Substitutions in a minibinder designed against Bordetella avium uL18

The target was uL18, a protein of the large ribosomal subunit of Bordetella avium. The site comprised the face of its β-sheet, the adjoining loops and parts of nearby helices.

Target sequence: MDKKVTRLRRAVPTRRKITQLGVHRLSVFRSNQHIYANIISPEGDRVVVSASTLEAEVRTQLAGQSGAGGNAAAAALIGKRVAEKAKAAGIELVAFDRSGFRYHGRVKALADAAREAGLKF

Starting minibinder, 77 residues: SSEEEIEAAAARLKRRFRYYVMAIRIIMAENNFSPDQRREIRQELRREYRKFYRRLRRIEEGGGADEEEDEDEDEDQ

In silico complex, binder last:
């Protein structure tokens, strides 16, 4: 019995990617002062578009609020913004990657706003 | 095995952090940040790198500690 062959079959974690072939992924990252929404290629190896409270246009819209990247209103803005960028890139359907965070407050606000702006997941 | 679990957890953490770094590069390329703003962004990246390595070390010490606590990132220091 070849342990390598068995391990390769089980290690084909791309089974998840294969079942989602052609589906991009919405990934969220929070830093101390900012929130990032990233659209990941179906292969899982590239960021196709990104929206964040770090962007100059977003900073202007938030009018320099202290801790602006850490509240629900900012998260909603980023959700809308990433959905708009995804649409401009021809991406309408994604899988939402919820790993590593709770579906509350900021993450929920981001997701709700992205859906309202037309991103499907 | 425990070794395979540690490796998988580390790989997930590394992948998530890689997406963050790629996002920073895209945003910096798409925006006209001032020198002061660029320094601020680099300082944030330094802090996030320290958090990343600290978390990776815990995974290796804890024998596969779960990264799910990242969602509760306290506004530490």
């Amino acid at each position: 019995m070849d342990k390598k062959v068995t391990r390769l079959r089980r290690a084909v974690p791309t089974r998840r990617k294969i079942t989602q072939l052609g589906v991009h992924r919405l990934s969220v990252f929070r830093s101390n002062q900012h929130i990032y929404a990233n659209i990941i290629s179906p292969e899982g190896d590239r960021v196709v578009v990104s929206a964040s409270t770090l962007e100059a246009e977003v900073r202007t819209q938030l009018a320099g609020q202290s801790g602006a990247g850490g509240n629900a209103a900012a998260a909603a803005l980023i959700g809308k913004r990433v959905a708009e960028k995804a649409k401009a890139a021809g991406i309408e359907l994604v899988a939402f990657d919820r790993s590593g965070f709770r579906y509350h407050g900021r993450v929920k606000a981001l997701a709700d706003a992205a859906r309202e702006a037309g991103l499907k997941f | 095995s425990s070794e395979e679990e540690i490796e998988a957890a580390a790989a997930r953490l590394k992948r998530r952090f890689r997406y963050y770094v790629m996002a920073i590069r895209i945003i910096m390329a798409e925006n006209n940040f001032s020198p002061d703003q660029r320094r601020e962004i680099r300082q944030e990246l330094r802090r996030e790198y320290r958090k990343f390595y600290r978390r990776l070390r815990r995974i290796e010490e804890g024998g596969g500690a779960d990264e799910e606590e990242d969602e509760d990132e306290d506004e530490d220091q």

All structures were modelled, and each substitution's effect on binding was assessed by computation, not by experiment. Substitutions were made in the binder, and each variant was built from and compared with the best design so far, initially the starting design. Target residues are labelled as such; all others belong to the binder.

Variant 1 combined E61A in helix 2 with E67M and E75D in the acidic tail. Of the original residues, only Glu67 reached the target, grazing its Gly100. Predicted binding was essentially unchanged, and the starting design was retained. None of the new side chains made a lasting contact, suggesting that these positions contributed little.

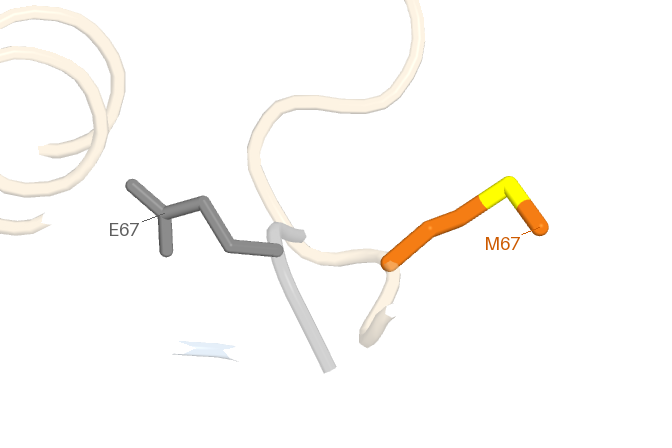
E67M, with the old binder overlaid on the new pose and the old side chain gray, the new one orange and target residues blue, although none is near enough to appear here. Each close-up shows one of several predicted models, with close polar atoms joined by dashes; the discussion ignores those that don't recur across predictions.

Variant 2 carried Y20V, E44Y and E71Q. Tyr20 in helix 1 had rested against target Phe29 and Tyr36, Glu44 in helix 2 had hydrogen-bonded to target Ser31 and Tyr36, and Glu71 in the tail had no steady partner. The variant was predicted to bind more weakly. Val20 and Tyr44 kept those partners, but the binder shifted, and Ile24 and Ile27 left target Tyr36. The altered side-chain sizes may have disturbed the seating of helix 1.

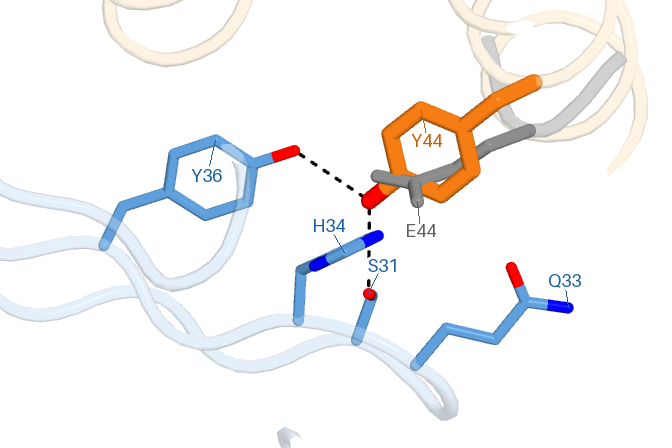
E44Y beside target Ser31, Gln33, His34 and Tyr36.

Variant 3 paired Y20V with F33R, replacing the ring against target Phe29 and Tyr36 and the ring in the interhelical loop that covered target Leu54. Predicted affinity fell. In a shifted pose, Val20 retained only target Phe29, and Arg33 found no stable partner. Loss of aromatic packing at either position could have been responsible.

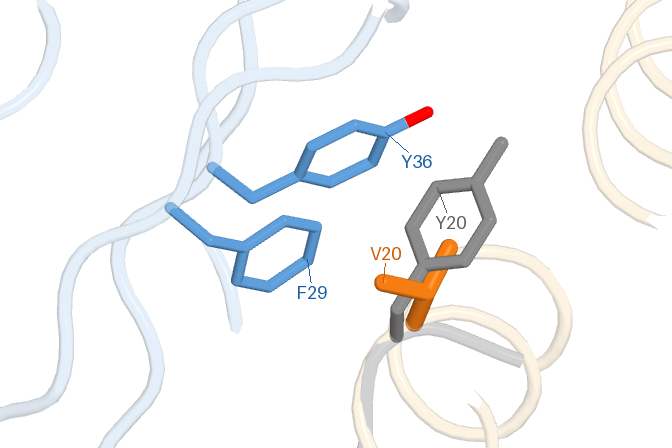
Y20V beside target Phe29 and Tyr36.

In variant 4, I24V shortened a helix 1 side chain lying against target Tyr36, and E71D shortened an unengaged tail residue. The pair came out level in the prediction and was not kept. Val24 still met target Tyr36, while Asp71 formed salt bridges with target Arg30 and Arg106. Losses elsewhere, including the bridge from Glu40 to target Arg59, may have offset these gains.

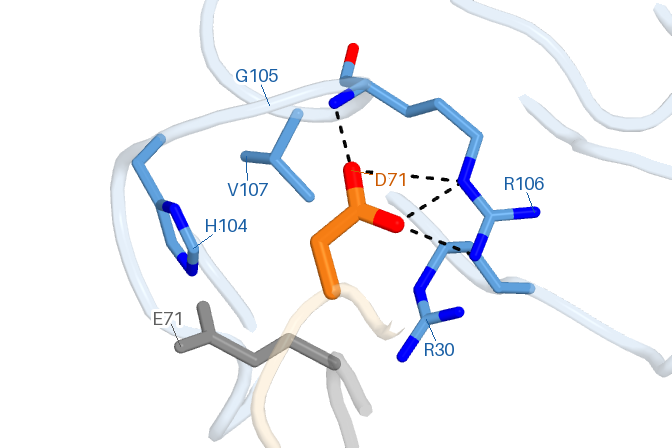
E71D with target Arg30, His104, Gly105 and Arg106, the old binder overlaid on the new pose.

Variant 5 introduced F33I at the loop contact with target Leu54, and E71V in the free tail. Predicted binding was much weaker. Neither new residue held a contact, and the binder moved, separating Ile24 and Ile27 from target Tyr36. Hydrophobicity alone seemed insufficient at position 33, where isoleucine lacks the reach of a ring, although the tail substitution was not tested separately.

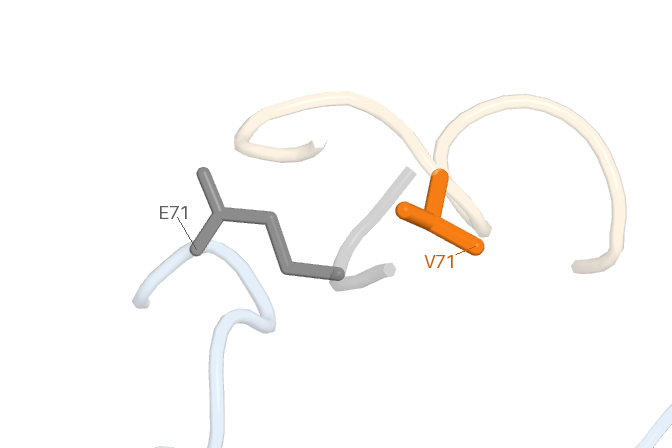
E71V, with the old binder overlaid on the new pose and no target residue close enough to draw.

Variant 6 contained Y19V, E40W and E75T. Tyr19 in helix 1 had lain against target Ile40, Gly44 and Val47, hydrogen-bonding to that glycine's backbone. Glu40 in helix 2 had paired with target Arg59, and Glu75 had been free. The variant came out far behind in the prediction, with no reliable placement on the target. Valine cannot supply tyrosine's hydrogen bond, nor tryptophan a salt bridge, so either loss may have mattered.

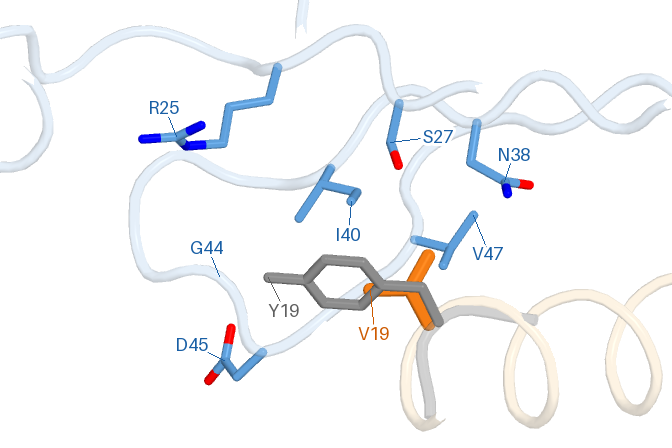
Y19V with surrounding target residues, including Ile40, Gly44 and Val47.

Variant 7 brought together Y20F, M22Y and D76Y. Tyr20 had contacted target Phe29 and Tyr36, Met22 in helix 1 had touched target Val47, and Asp76 in the tail had no regular contact. The combination was predicted to weaken binding. Phe20 kept both partners, Tyr22 added target Arg46, and Tyr76 reached target Ala72 and Gly105. However, Tyr19 lost target Val47, and Ile24 and Ile27 lost target Tyr36, suggesting that peripheral gains did not replace central packing.

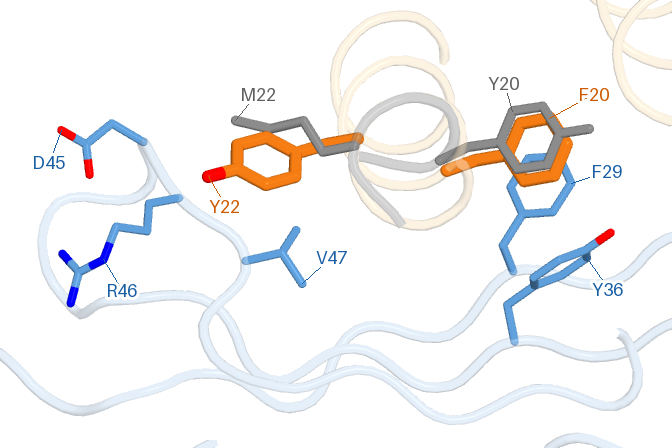
M22Y and Y20F with target Phe29, Tyr36, Arg46 and Val47.

Variant 8 combined Y20V and E44T, at two residues that shared target Tyr36 as a partner, with E71D in the unengaged tail. Predicted affinity fell sharply, and the model gave no dependable pose. Because E71D had been tolerated earlier, shortening both residues around target Tyr36 was the likelier cause.

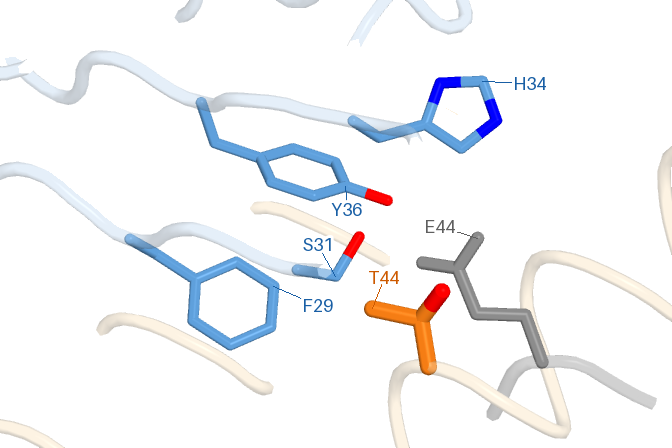
E44T near target Phe29, Ser31, His34 and Tyr36.

Variant 9 comprised Y19S, E48D and D74S. Tyr19 had covered target Ile40, Gly44 and Val47, Glu48 in helix 2 had leaned on target Phe29 and Ser31, and Asp74 in the tail had been free. This design was predicted to bind far more weakly and could not be placed with confidence. As in variant 6, the result was consistent with a need for a large side chain at position 19, without isolating it.

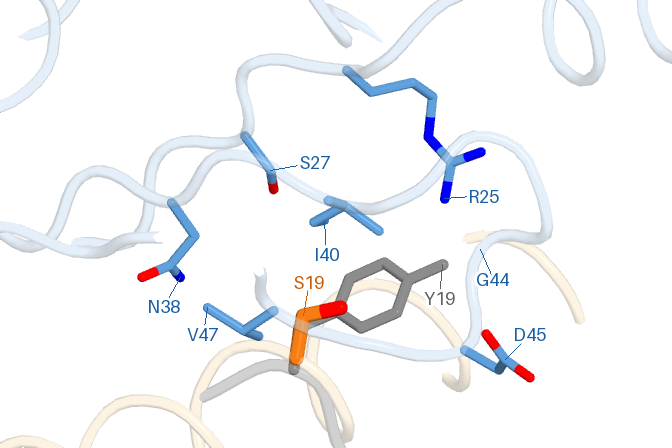
Y19S with surrounding target residues, including Ile40, Gly44 and Val47.

Variant 10 joined A23T to I41Y. Ala23 in helix 1 had lightly touched target Asn38 and Ser50, and Ile41 in helix 2 had sat against target Leu54. The pair was predicted to weaken binding greatly, leaving no trustworthy pose. Both substitutions added bulk at the interface, so crowding was a plausible explanation.

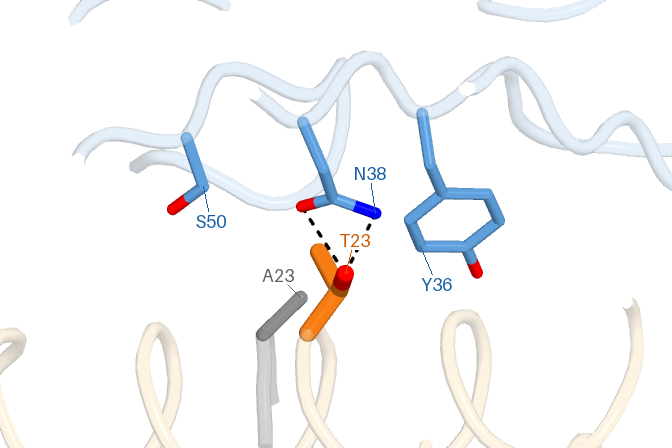
A23T facing target Tyr36, Asn38 and Ser50.

Variant 11 carried A23G, E44D and E68D. Ala23 had grazed target Asn38 and Ser50, Glu44 had hydrogen-bonded to target Ser31 and Tyr36, and Glu68 in the tail had been free. Predicted binding was stronger, and this became the best design so far. Gly23 made only glancing contacts and Asp44 merely brushed target Gln33, but Ile26 and Ile27 gained target Ser50, and Met22 gained target Arg46. The bridge from Glu40 to target Arg59 was lost. Removing a methyl group at position 23 may have let helix 1 settle closer to the sheet, although no substitution was isolated.

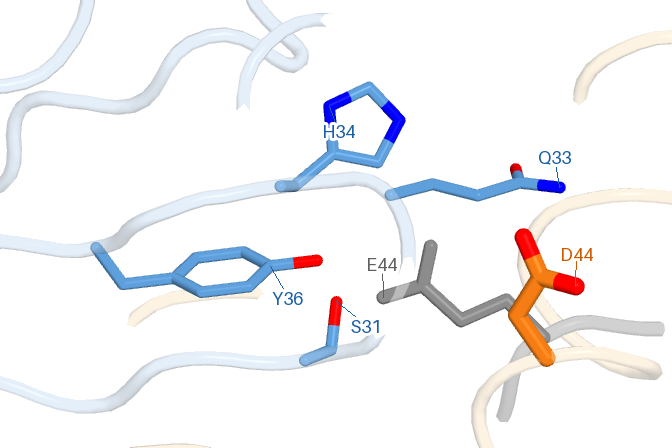
E44D beside target Ser31, Gln33, His34 and Tyr36.

Variant 12 added M22Q, R25L and E71D to that design, in which Met22 touched target Arg46 and Val47, Arg25 in helix 1 had no partner, and Glu71 met target Phe101. Predicted affinity held steady, and the substitutions were not retained. Gln22 hydrogen-bonded to the backbone of target Val47, Asp71 paired with target Arg30, and Leu25 stayed free. Ile27 lost target Leu54, perhaps cancelling the polar gains.

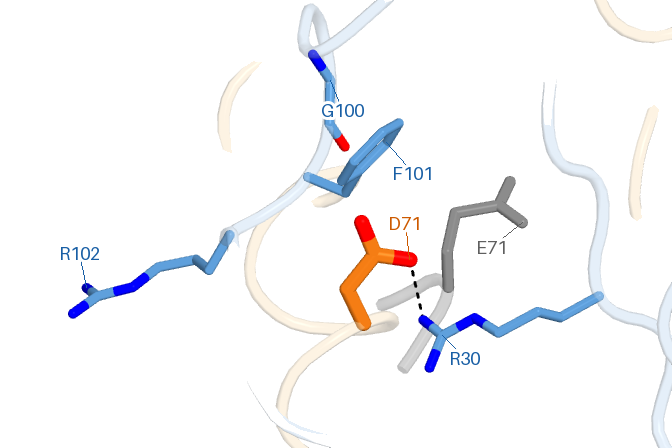
E71D with target Arg30, Gly100, Phe101 and Arg102, the old binder overlaid on the new pose.

Variant 13 made two substitutions in helix 1, E4A and R16A. Glu4 had no lasting contact, whereas Arg16 had hydrogen-bonded to the backbone of target Gly100. The prediction showed little difference, and neither was kept. Ala16 rested on target Ser99, and Arg18 gained a hydrogen bond to the backbone of target Gly44. The long side chain at position 16 appeared dispensable here.

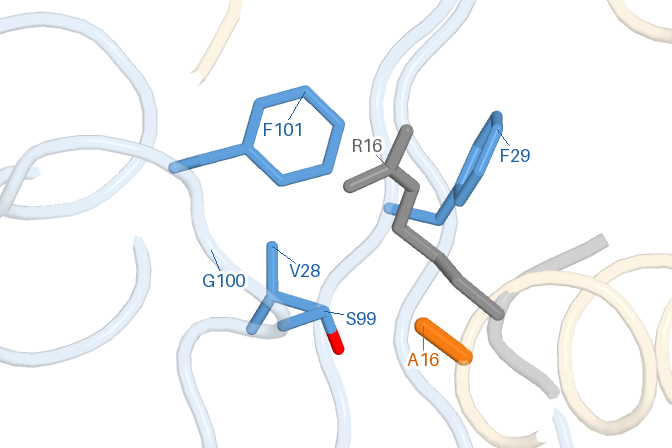
R16A near target Phe29, Ser99 and Gly100.

Variant 14 combined R16S, E67Y and E75L. Arg16 had contacted target Gly100, Glu67 had been free, and Glu75 had formed a salt bridge with target Arg106. The variant came out slightly behind in the prediction. Ser16 touched target Ser99, while neither new tail residue engaged. Losing the tail's bridge, and another between Glu30 and target Lys85, may account for the small cost.

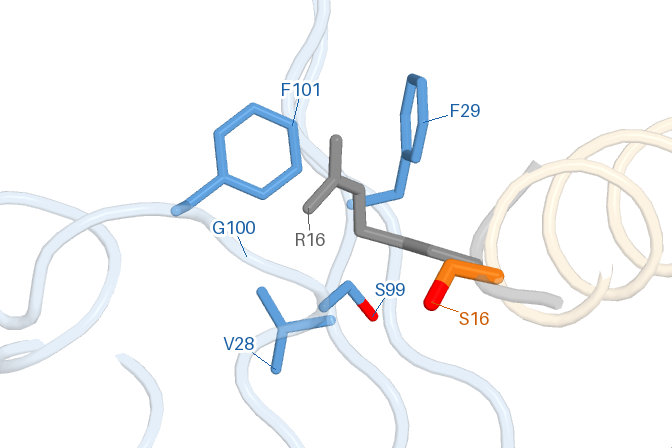
R16S near target Phe29, Ser99 and Gly100.

Variant 15 paired M22Q with Q37I. Met22 had lain against target Arg46 and Val47, and Gln37 in helix 2 had only skimmed target Arg59. Predicted affinity rose slightly, and both substitutions were carried forward. Gln22 again hydrogen-bonded to the backbone of target Val47, and Ile37 packed against target Arg59, presumably along its nonpolar stem. Since M22Q had brought no net gain in variant 12, Ile37 may have helped, but the accompanying substitutions differed.

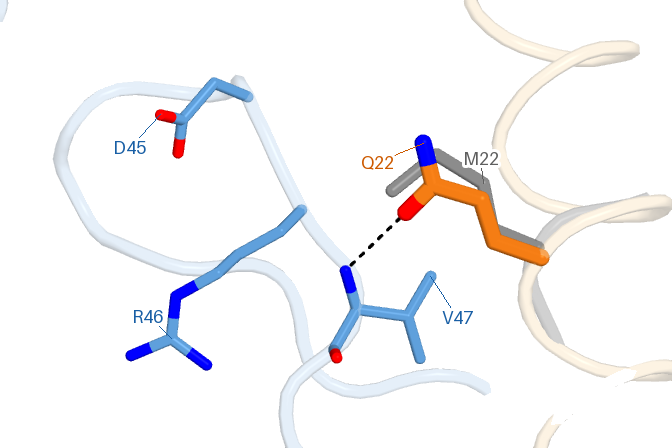
M22Q beside target Asp45, Arg46 and Val47.

Variant 16 introduced E4A and I24V in helix 1 and R38L in helix 2. Only Ile24 had a steady partner, target Tyr36. The variant was predicted to bind slightly more tightly and became the best design so far. Val24 preserved that contact, while Ala4 and Leu38 stayed off the target. Tyr20 gained target Ser31 and Arg47 gained target Asn32, but the substituted residues' own contacts did not explain the improvement.

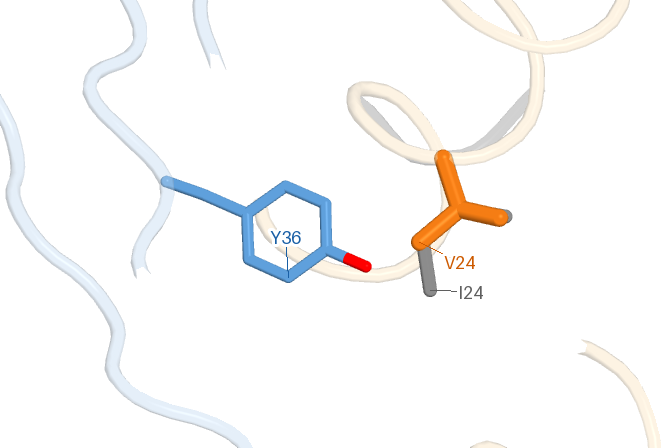
I24V beside target Tyr36.

Variant 17 contained R16Q, F33Y and D44E. Arg16 had touched target Phe29, Ser99 and Gly100, Phe33 had covered target Leu54 and Ala56, and Asp44 had hydrogen-bonded to target Ser31 and the backbone of target Gln33. Predicted binding was about the same, so the set was not adopted. In a shifted pose, Gln16 hydrogen-bonded to target Ser99, and Glu44 to target Ser31 and Tyr36. Tyr33 kept the ring's packing and added a hydrogen bond to the backbone of target Leu54. Either ring at 33 and either acid at 44 therefore seemed acceptable.

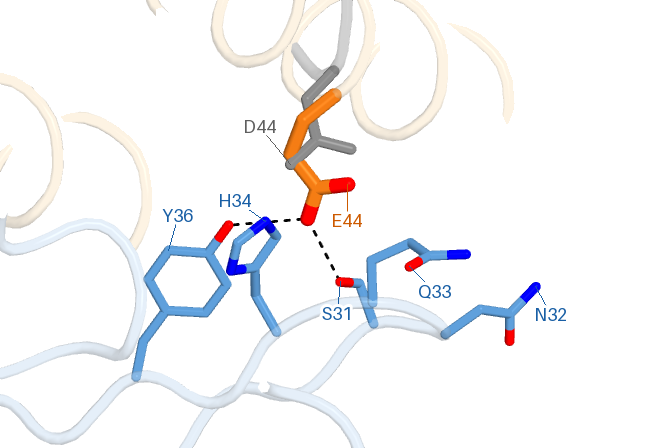
D44E with target Ser31, Asn32, Gln33, His34 and Tyr36.

Variant 18 carried M28V in helix 1 with E71D and E75D. Met28 and Glu75 had no stable partners, and Glu71 had brushed target Arg30 and His104. The variant came out even in the prediction and was set aside. Val28 stayed free, Asp75 grazed target Arg102, and the backbone of Asp71 hydrogen-bonded to target Arg30 and Arg106, while Ile37 lost target Arg59. Extra tail contacts again seemed to bring little net benefit.

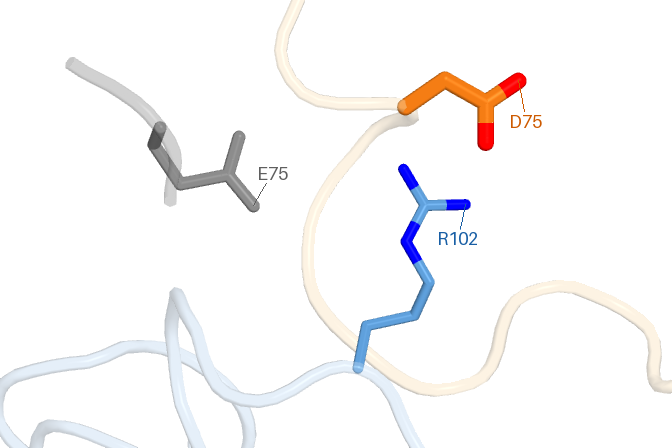
E75D near target Arg102, with the old binder overlaid on the new pose.

Variant 19 altered helix 2 with I41V and D44Y. Ile41 had rested on target Leu54, and Asp44 had hydrogen-bonded to target Ser31 and Gln33. Predicted affinity fell steeply, and no reliable pose emerged. Reduced hydrophobic cover at position 41, a bulky ring in place of the acid at 44, or both could have been the cause.

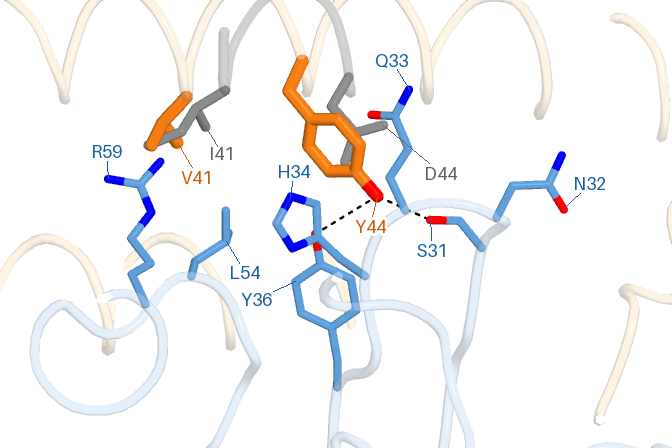
D44Y and I41V with target residues including Ser31, Gln33, Tyr36 and Leu54.

The best design overall was variant 16, which differed from the start by E4A, M22Q, A23G, I24V, Q37I, R38L, E44D and E68D. Its predicted binding was much stronger than that of the starting design, and its interface was modelled with confidence.

Final sequence: SSEAEIEAAAARLKRRFRYYVQGVRIIMAENNFSPDILREIRQDLRREYRKFYRRLRRIEEGGGADEDEDEDEDEDQ

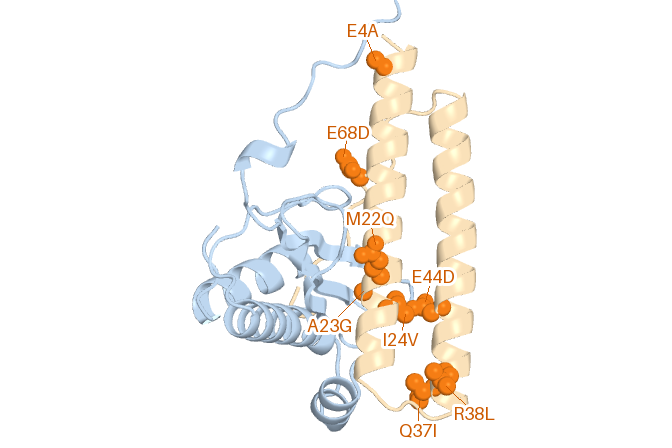
The final complex, with the target pale blue, the binder pale orange and side chains that differ from the start shown as orange spheres.

Because substitutions were always made in groups, preferences at single positions remained inferences. The predictions favored a helix lying close to the target's sheet, with Tyr19 against target Ile40, Gly44 and Val47, and Tyr20 against target Phe29 and Tyr36. Along that helix they favored a very small residue at 23, valine or isoleucine at 24, and the packing of Ile26 and Ile27 around target Ser50. Glutamine suited position 22, where it could reach the backbone of target Val47. Beyond the helix, they favored an aromatic ring at 33 and isoleucine at 41 around target Leu54, an acid at 44 near target Ser31, and possibly isoleucine at 37 against target Arg59.

Position 16 was fairly tolerant, and added tail contacts offered no dependable gain. The predictions disfavored combinations that shrank Tyr19 or Tyr20, removed the ring at 33, enlarged residue 23, resized Ile41, or replaced the acid at 40 or 44 with an uncharged side chain.